Side-chain replacements in a minibinder against a phosphotyrosine protein phosphatase I domain-containing protein

A patch of leucine, alanine and proline, interspersed with polar groups and bordered by arginine and lysine, posed a mixed chemical problem: a binder had to cover nonpolar surface while accommodating flexible, positively charged neighbors. This largely helical site belonged to the target, a phosphotyrosine protein phosphatase I domain-containing protein from Pseudomonadota. All structures and binding effects described here were computed predictions, not experimental findings.

Target sequence: MQHDGTGSKPENRHKYLQGALIVERPLNVLFLCTGNSARSILAEAILNHSGKGRFNAFSAGSHPSGTVNPFVLELLKQQGFATEGLRSKAWSEFATPDSPKLDFVFTVCDNAAGEVCPVWPGQPMTAHWGIEDPAAVTGDDTARRHAVSRALHMLNRRIALFTNLPFAKLDRLSLQNRLDTIGDLRKQGE

Starting binder sequence: QRDYHSLEEFARALAEAEAAHRRGEVPDPDDVFLEFLDALNRVPQELFGGMFRDFLAFKRRILA

Modelled complex:
């Protein structure tokens, strides 16, 4: 991590901070998982809620299932998150000339990290924020609801850390290191 | 064993920032958050909630 307070690097500092400091607009964040039915949907809803006015969140899948997990929708509604417009969709929708310029792309499932991604408009920073698939939990509806709740809690924790990052103080390398640290959070516990 | 030194570093940074605020200075909550993130790499996840809540309460007081 490098934090350089000297005036000898104003151009480099401005260059690294331009997307976060100089451009006063909401930052565009894409969350990816394979099916775009649970984890990435949760992350989209969370960031649009907690980051309102500062972030625009989206989600997509490499192999979209076509449906949003009903336990995910149930939990989001119960917790007061907006669910309008949540849908399972292909990540190619975000790799067109008309798609939003992305500032960040986060993979929230393991499979998406190993796949060939499209070229994203905006040259976003990327990080791997993988969590266990709540849809892989076997058992009754109670077990499935608990799995979705655990996923929501973990994603909410990471997103809360992300939204408090001092984008104006971090150069690109330092910011990348902090994003990676957030993604490793569960691995570092205990 | 747990890394109590990192917890002490965060607690000290938070206490110093609060003292600066009491003296009428304008502490920067971003510097305290970066210390929190450094400590986070070395502490169990069960301590995260309390440490983050303490930081957010401080940030709210400074921005009030």
């Amino acid at each position: 991590m490098q934090h350089d307070g000297t005036g000898s690097k104003p151009e480099n500092r401005h260059k690294y901070l331009q997307g976060a400091l100089i451009v006063e607009r909401p930052l565009n964040v894409l969350f990816l998982c394979t099916g775009n039915s649970a984890r990435s949907i949760l992350a989209e809803a969370i960031l649009n809620h907690s980051g309102k006015g500062r972030f625009n969140a989206f989600s997509a899948g490499s192999h979209p299932s076509g449906t949003v997990n009903p336990f995910v929708l149930e939990l989001l509604k119960q917790q007061g998150f907006a669910t309008e417009g949540l849908r399972s969709k292909a990540w190619s929708e975000f790799a067109t000339p008309d798609s939003p310029k992305l500032d960040f792309v986060f993979t929230v499932c393991d499979n998406a990290a190993g796949e060939v991604c499209p070229v994203w408009p905006g040259q976003p920073m990327t990080a791997h924020w993988g969590i266990e698939d709540p849809a892989a939990v076997t058992g009754d509806d109670t077990a499935r609801r608990h799995a979705v709740s655990r996923a929501l809690h973990m994603l909410n924790r990471r997103i809360a850390l992300f939204t408090n990052l001092p984008f104006a103080k971090l150069d690109r390398l330092s910011l990348q290191n902090r994003l990676d640290t957030i993604g490793d959070l569960r691995k570092q516990g205990e | 064993q747990r890394d109590y030194h990192s917890l002490e570093e965060f607690a000290r940074a938070l206490a110093e920032a609060e003292a600066a605020h009491r003296r009428g200075e304008v502490p920067d909550p971003d510097d305290v958050f970066l210390e929190f993130l450094d400590a986070l790499n070395r502490v169990p996840q069960e301590l995260f909630g309390g440490m983050f809540r303490d930081f957010l309460a401080f940030k709210r007081r400074i921005l009030a």

The binder had 64 residues, so every higher residue number belongs to the target. In the starting model, binder helix 2 laid Phe33, Leu34, Phe36 and Leu40 over the target surface around Leu161, Leu165 and Pro166, while helix 3 added Phe48 against Arg157 and Leu161, and Phe52 against Ala160. Binder Asp28 and Asp31 formed salt bridges with Lys169, as did Asp38 with Arg178. Gln45 and Lys59 hydrogen-bonded to Arg157 and Asn164, respectively. Each candidate was made from, and compared with, the best design so far, termed the parent.

1. Asp28Phe, compared with the starting design, was predicted to enhance affinity greatly. This binder loop position gave up its salt bridge with Lys169, and the phenylalanine found no lasting partner. The binder shifted, however: Leu34 reached Leu170, Leu37 settled against Asn164 and Leu165, and Phe33 left Leu161, Asn164 and Leu165. The gain may have come from this reseating of helix 2 more than from the ring itself. The candidate became the parent.

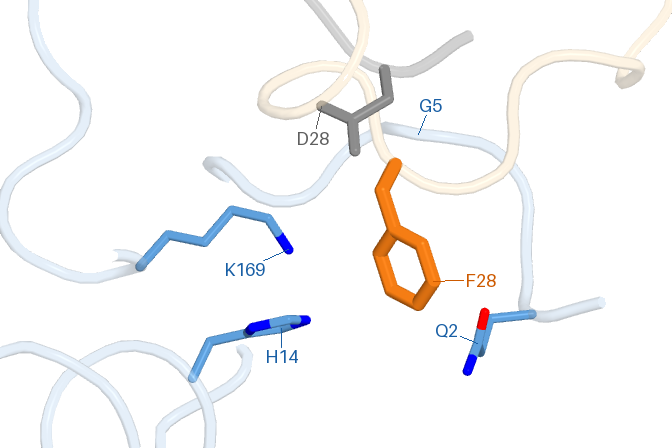
Asp28Phe, with the old binder laid onto the new pose, showing the old side chain in gray, the new one in orange, and target Gln2, Gly5, His14 and Lys169 in blue. Dashes in these pictures mark polar contacts in a single prediction; the discussion ignores those that don't recur across predictions.

2. Leu63Phe made for a worse predicted binder. Neither side chain, near the end of helix 3, engaged the target steadily, yet the Asp31 salt bridge with Lys169 and the Leu37 contact with Leu161 disappeared. Local contacts did not explain these distant losses, and Leu63 was retained.

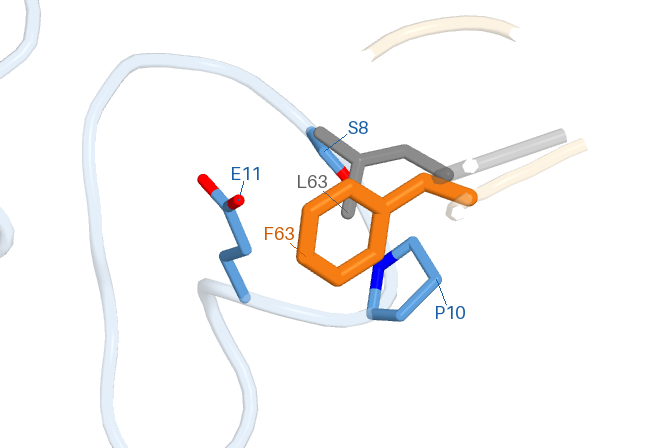
Leu63Phe, shown with target Ser8, Pro10 and Glu11.

3. His21Glu, Val26Arg and Pro27Asn were evaluated together, and the prediction was strongly unfavorable. None of these positions, in helix 1 and the following loop, had held the target before; afterward Asn27 only grazed Lys169, and the binder sat differently. Removing a rigid proline and adding charges may have altered the loop leading into helix 2. The parent was kept.

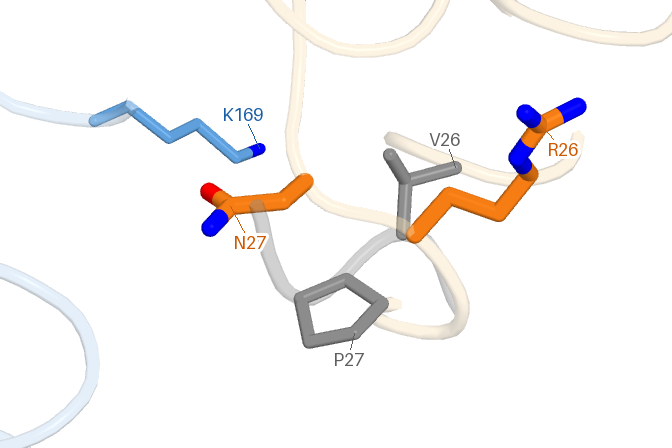
Pro27Asn and Val26Arg near target Lys169, with the old binder laid onto the new pose.

4. The Leu37Trp, Leu40Asp and Phe48Gln variant showed far poorer modelled binding and was discarded. In the parent, Leu37 and Phe48 both covered Leu161, and the Leu40 backbone hydrogen-bonded to Arg157. The candidate could not be placed reliably. A bulky indole combined with new polar groups plausibly suited this nonpolar patch poorly.

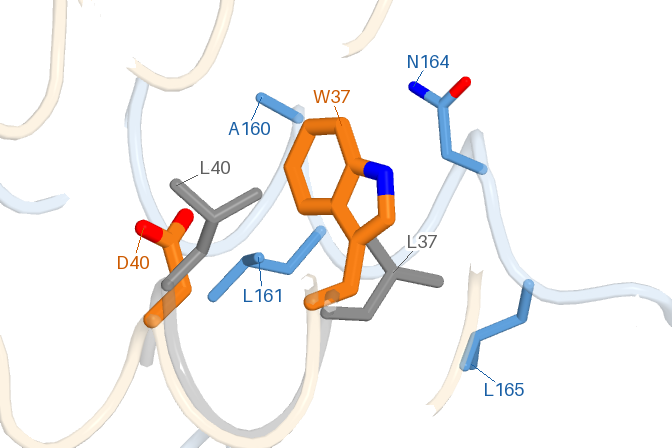
Leu37Trp and Leu40Asp laid onto the parent's pose, with target Ala160, Leu161, Asn164 and Leu165.

5. Gly24Asn, Asp31Trp and Arg42Tyr were predicted to reduce affinity sharply. Loop position 24 stayed out of contact. Tyr42 rested on Thr181, whereas the arginine had only skimmed the target, but Trp31 offered nothing in place of the salt bridge with Lys169. The binder shifted, and its Asn41 lost Leu161 and the Thr181 backbone. These losses probably outweighed the new contact, and the parent stood.

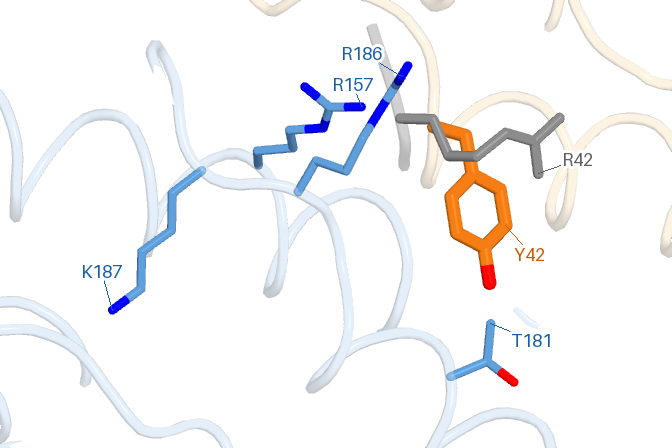
Arg42Tyr, shown with target Arg157, Thr181, Arg186 and Lys187.

6. His21Leu, Phe28His and Phe52Ile made for a better predicted binder. Positions 21 and 28 had no persistent target contact before or after, and Ile52 kept Ala160 while giving up Asn164. The contacts therefore did not explain the gain. Leucine may have stabilized helix 1, but its effect was not isolated. All three replacements were carried forward.

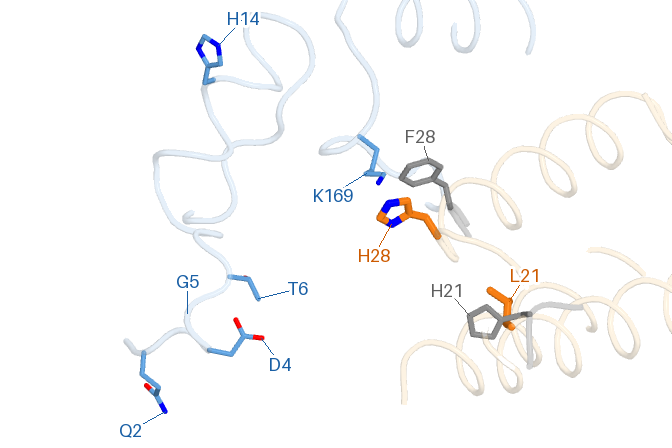
Phe28His and His21Leu, shown with target Gln2, Asp4, Gly5, Thr6, His14 and Lys169.

7. For Leu34Val, Arg42Leu and Phe48Ile, the computed effect on binding was strongly unfavorable. Leu34 had nestled against Pro166, Leu170 and Arg178, whereas the shorter valine only brushed Pro166 and Arg178. Leu42 made no steady contact, and in the altered pose Ile48 met Leu185 instead of Arg157, Ala160 and Leu161. The smaller, beta-branched side chains apparently could not fill the same spaces. None was retained.

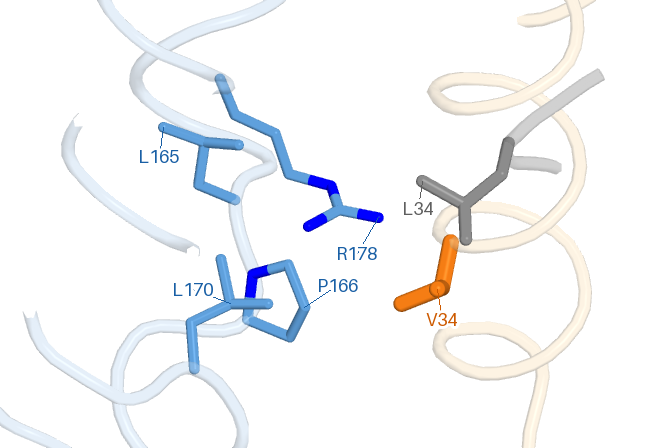
Leu34Val, shown with target Leu165, Pro166, Leu170 and Arg178.

8. The Asp30Trp, Leu37Ile and Asn41Trp variant showed much poorer predicted binding. Asp30 had lain against Pro166 and Lys169, and Leu37 against Leu161, Asn164 and Leu165. Asn41 had touched Leu161 while hydrogen-bonding to the Thr181 backbone. No dependable arrangement emerged for the candidate, possibly because the tryptophans overcrowded the binding face of helix 2. The parent was unchanged.

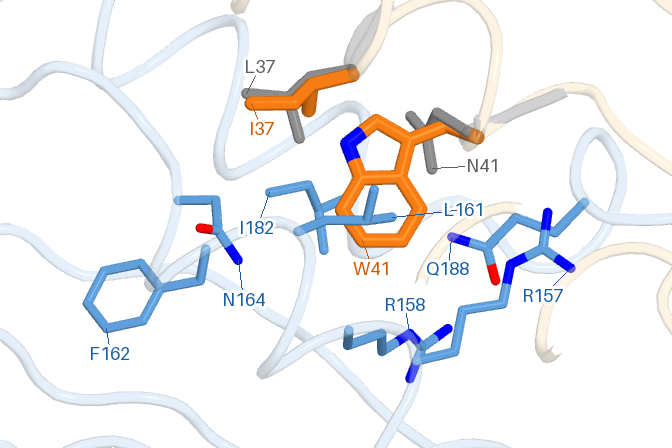
Asn41Trp and Leu37Ile laid onto the parent's pose, with target residues including Arg157, Leu161, Asn164 and Ile182.

9. His28Asp, Gln45Asp and Ile52Phe, compared with the parent, were predicted to enhance affinity. Asp28 restored the salt bridge with Lys169, and Phe52 regained Asn164 alongside Ala160. In helix 3, Asp45 turned a hydrogen bond with Arg157 into a salt bridge. Better charge pairing with the basic rim was a plausible cause, although the contributions could not be separated. This candidate became the parent.

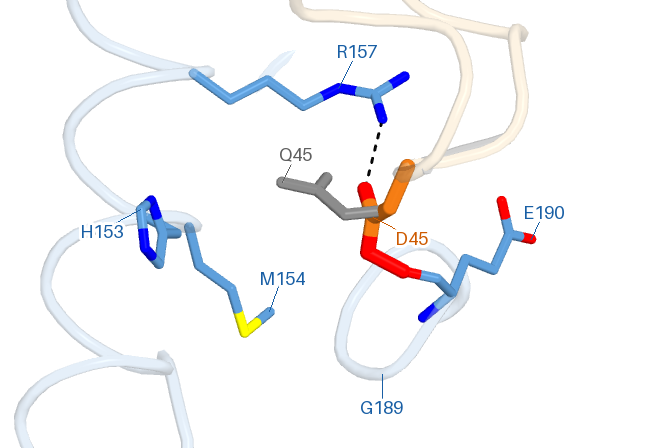
Gln45Asp, shown with target His153, Met154, Arg157, Gly189 and Glu190.

10. Leu37Ile, Val43Glu and Pro44Trp made for a far worse binder in the model and were dropped. Leu37 had occupied the nonpolar center, while in the loop after helix 2 the Val43 backbone had bonded to Arg157 and Pro44 had lightly touched it. The candidate's placement was uncertain. Different branching at position 37, a reshaped loop, or both may have been responsible.

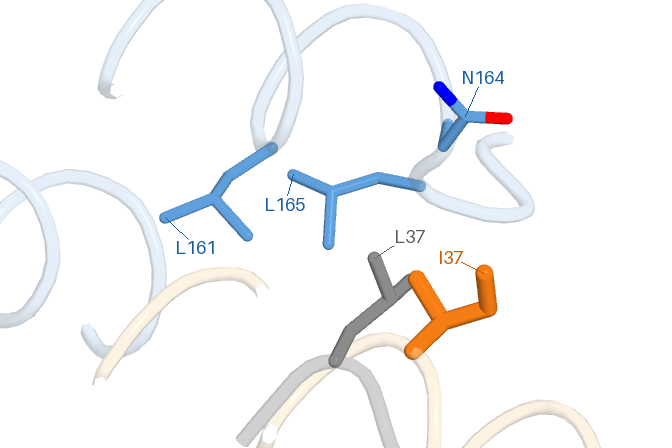
Leu37Ile laid onto the parent's pose, with target Leu161, Asn164 and Leu165.

11. Leu37Phe, Asp38Leu and Phe48Tyr were assessed together, and the prediction was strongly unfavorable. They removed the carboxylate paired with Arg178, enlarged the side chain facing Leu161 and Leu165, and added a hydroxyl to the ring lying on Arg157 and Leu161. No trustworthy complex resulted, so crowding and lost charge pairing remained only possible explanations. The parent was kept.

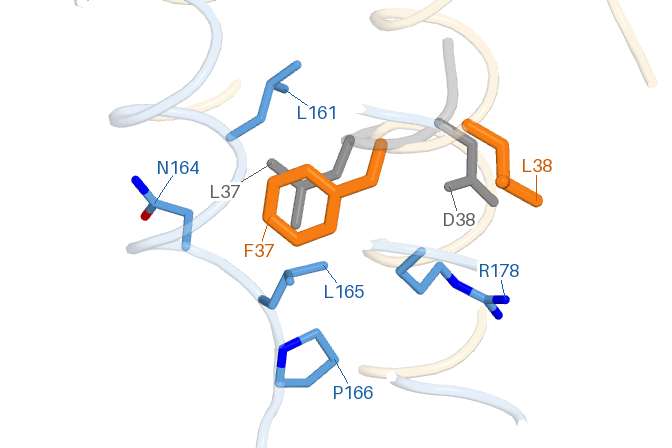
Leu37Phe and Asp38Leu, shown with target Leu161, Asn164, Leu165, Pro166 and Arg178.

12. The Asp38Glu, Phe48Trp and Lys59His variant showed far poorer computed binding. In a different pose, Glu38 lay against Thr181 instead of pairing with Arg178, and Trp48 kept Arg157 but lost Leu161. His59 exchanged the hydrogen bond to Asn164 for one to Arg178 and also met Pro166. Preserving charge at 38 and aromaticity at 48 did not preserve the interface, suggesting that size and shape also mattered. The candidate was set aside.

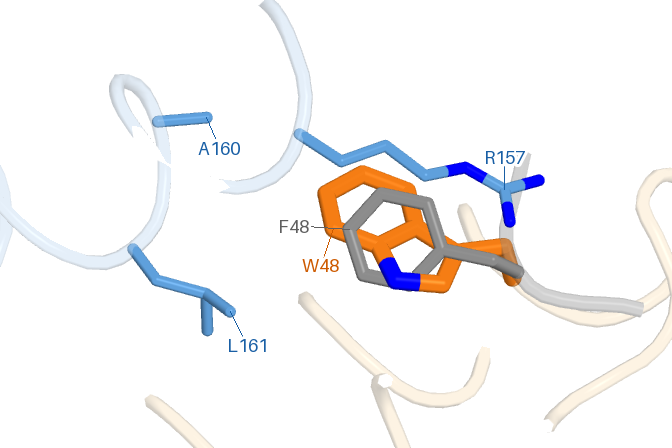
Phe48Trp, shown with target Arg157, Ala160 and Leu161.

13. Asn41Ser, Asp45Glu and Leu56Lys were predicted to reduce affinity. Ser41 retained its main-chain hydrogen bond to Arg157 but seemed too short to reach Leu161 or Thr181. Glu45 only glanced off His153 and Arg157, without the salt bridge that aspartate had made, and Lys56 lost a marginal contact with Asn164. Side-chain length thus appeared important at the polar positions, and the parent stood.

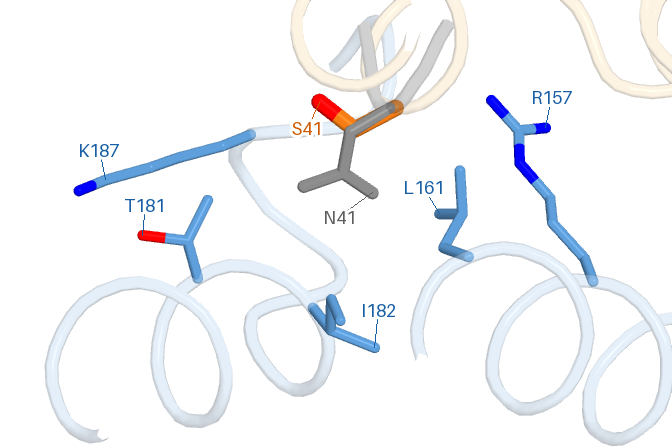
Asn41Ser, shown with target Arg157, Leu161, Thr181, Ile182 and Lys187.

14. Asp28Ser, Phe48Asn and Leu56Phe made for a much worse predicted binder. Ser28 lost the Lys169 salt bridge, and Asn48 touched Arg157 but no longer Leu161. Phe52 moved from Asn164 onto Arg157 and Leu161, while Phe56 settled on Asn164. Because earlier parents had managed without Asp28, loss of the Phe48 ring seemed the likelier cause, though it was not tested alone. Nothing was carried forward.

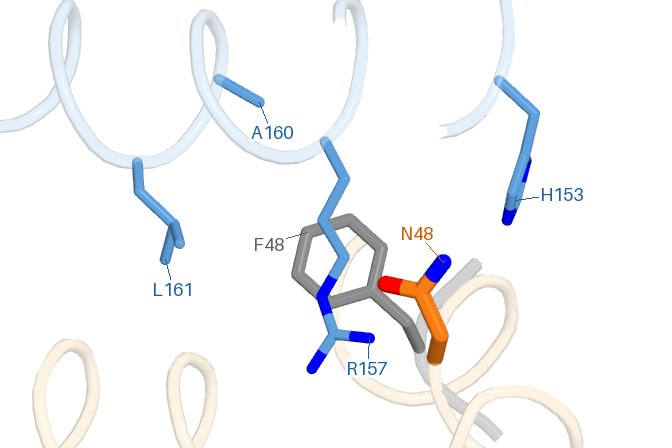
Phe48Asn, shown with target His153, Arg157, Ala160 and Leu161.

15. For Asp30Phe, Asp45Tyr and Phe55Asn, the modelled effect on binding was strongly unfavorable. The parent had placed Asp30 beside Pro166 and Lys169, paired Asp45 with Arg157, and rested Phe55 on Asn164. The candidate had no well-defined position on the target. Trading acids for rings probably weakened the match to the basic rim, and Asn55 offered less packing surface. The parent was retained.

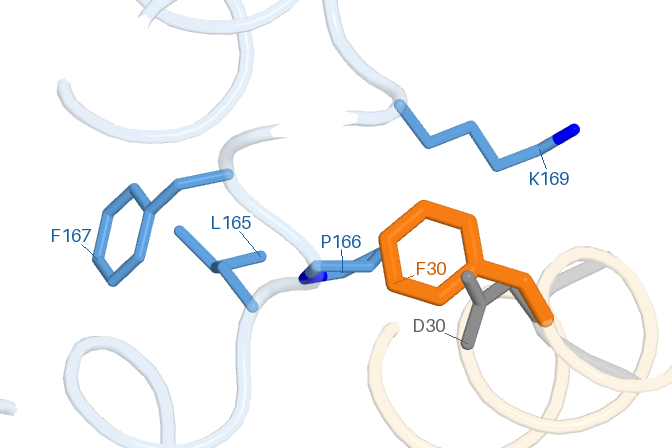
Asp30Phe laid onto the parent's pose, with target Leu165, Pro166, Phe167 and Lys169.

16. The Val43Gln variant showed essentially unchanged predicted binding. Both residues hydrogen-bonded to Arg157 through the backbone of the binder loop, which probably explained why a small nonpolar side chain could give way to a longer polar one. With no clear gain, Val43 stayed.

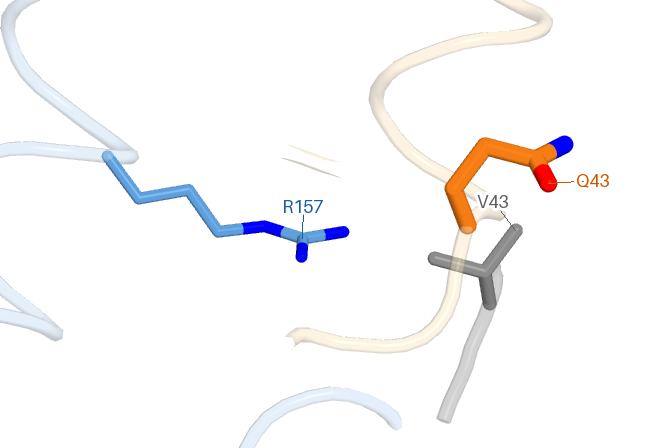
Val43Gln, shown with target Arg157.

17. Asp28Ile, Asn41Asp and Phe55Gly were predicted to reduce affinity greatly. They removed the acid paired with Lys169 and the ring resting on Asn164. In addition, a carboxylate at position 41 could not donate the amide's hydrogen bond to the Thr181 backbone, and glycine may have loosened helix 3. These explanations were tentative because the complex could not be modelled with confidence. The parent was kept.

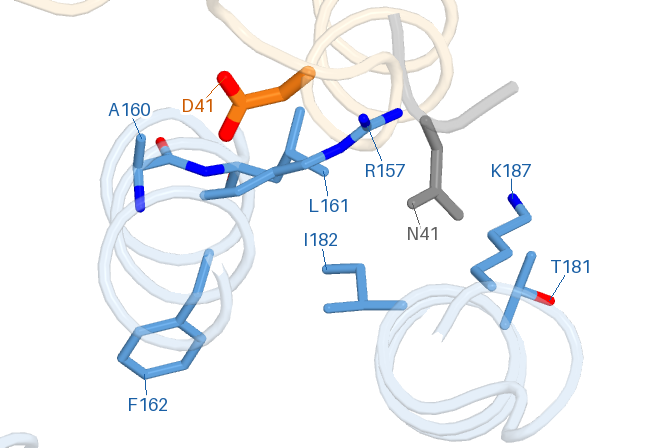
Asn41Asp laid onto the parent's pose, with target residues including Arg157, Leu161, Thr181 and Ile182.

The best design overall was candidate 9: QRDYHSLEEFARALAEAEAALRRGEVPDPDDVFLEFLDALNRVPDELFGGMFRDFLAFKRRILA

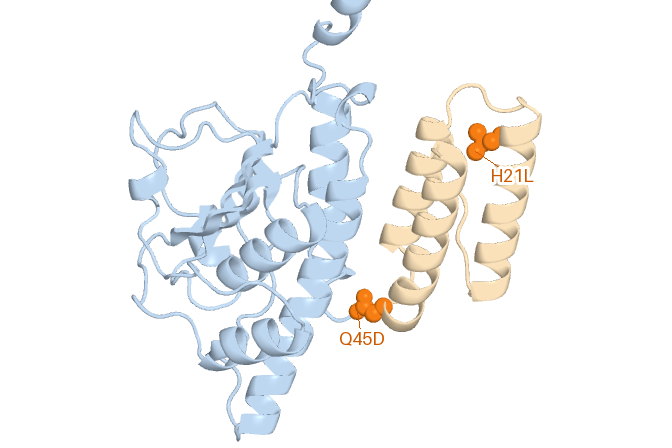
The whole final complex, with the target in pale blue, the binder in pale orange, and side chains differing from the start as orange spheres.

This design had a confidently modelled interface and was predicted to bind far better than the start. Positions 28 and 52 had returned to their original residues, leaving only His21Leu and Gln45Asp. The contacts gained by Leu34 and Leu37 in candidate 1 persisted with Asp28 restored, so they did not require phenylalanine there.

Overall, the predictions favored a closely fitted nonpolar center: binder Leu34 against target Pro166 and Leu170, Leu37 against Leu161 and Leu165, and phenylalanines at 48, 52 and 55 along the target helix from Arg157 to Asn164. Around it they favored short acidic side chains, with Asp31 facing Lys169, Asp38 facing Arg178 and Asp45 facing Arg157, whereas the acid at 28 appeared dispensable. The amide of Asn41 and the amine of Lys59 supplied hydrogen bonds, and position 43, acting through its backbone, tolerated glutamine. The predictions disfavored reshaping Leu37 or Phe48, shortening Leu34, replacing Asn41 or Phe55, and lengthening the rim acids or exchanging those at 30, 31, 38 and 45 for bulky uncharged residues. Each of these cautions rested on combined replacements, with the most consistent support at Leu37 and Phe48.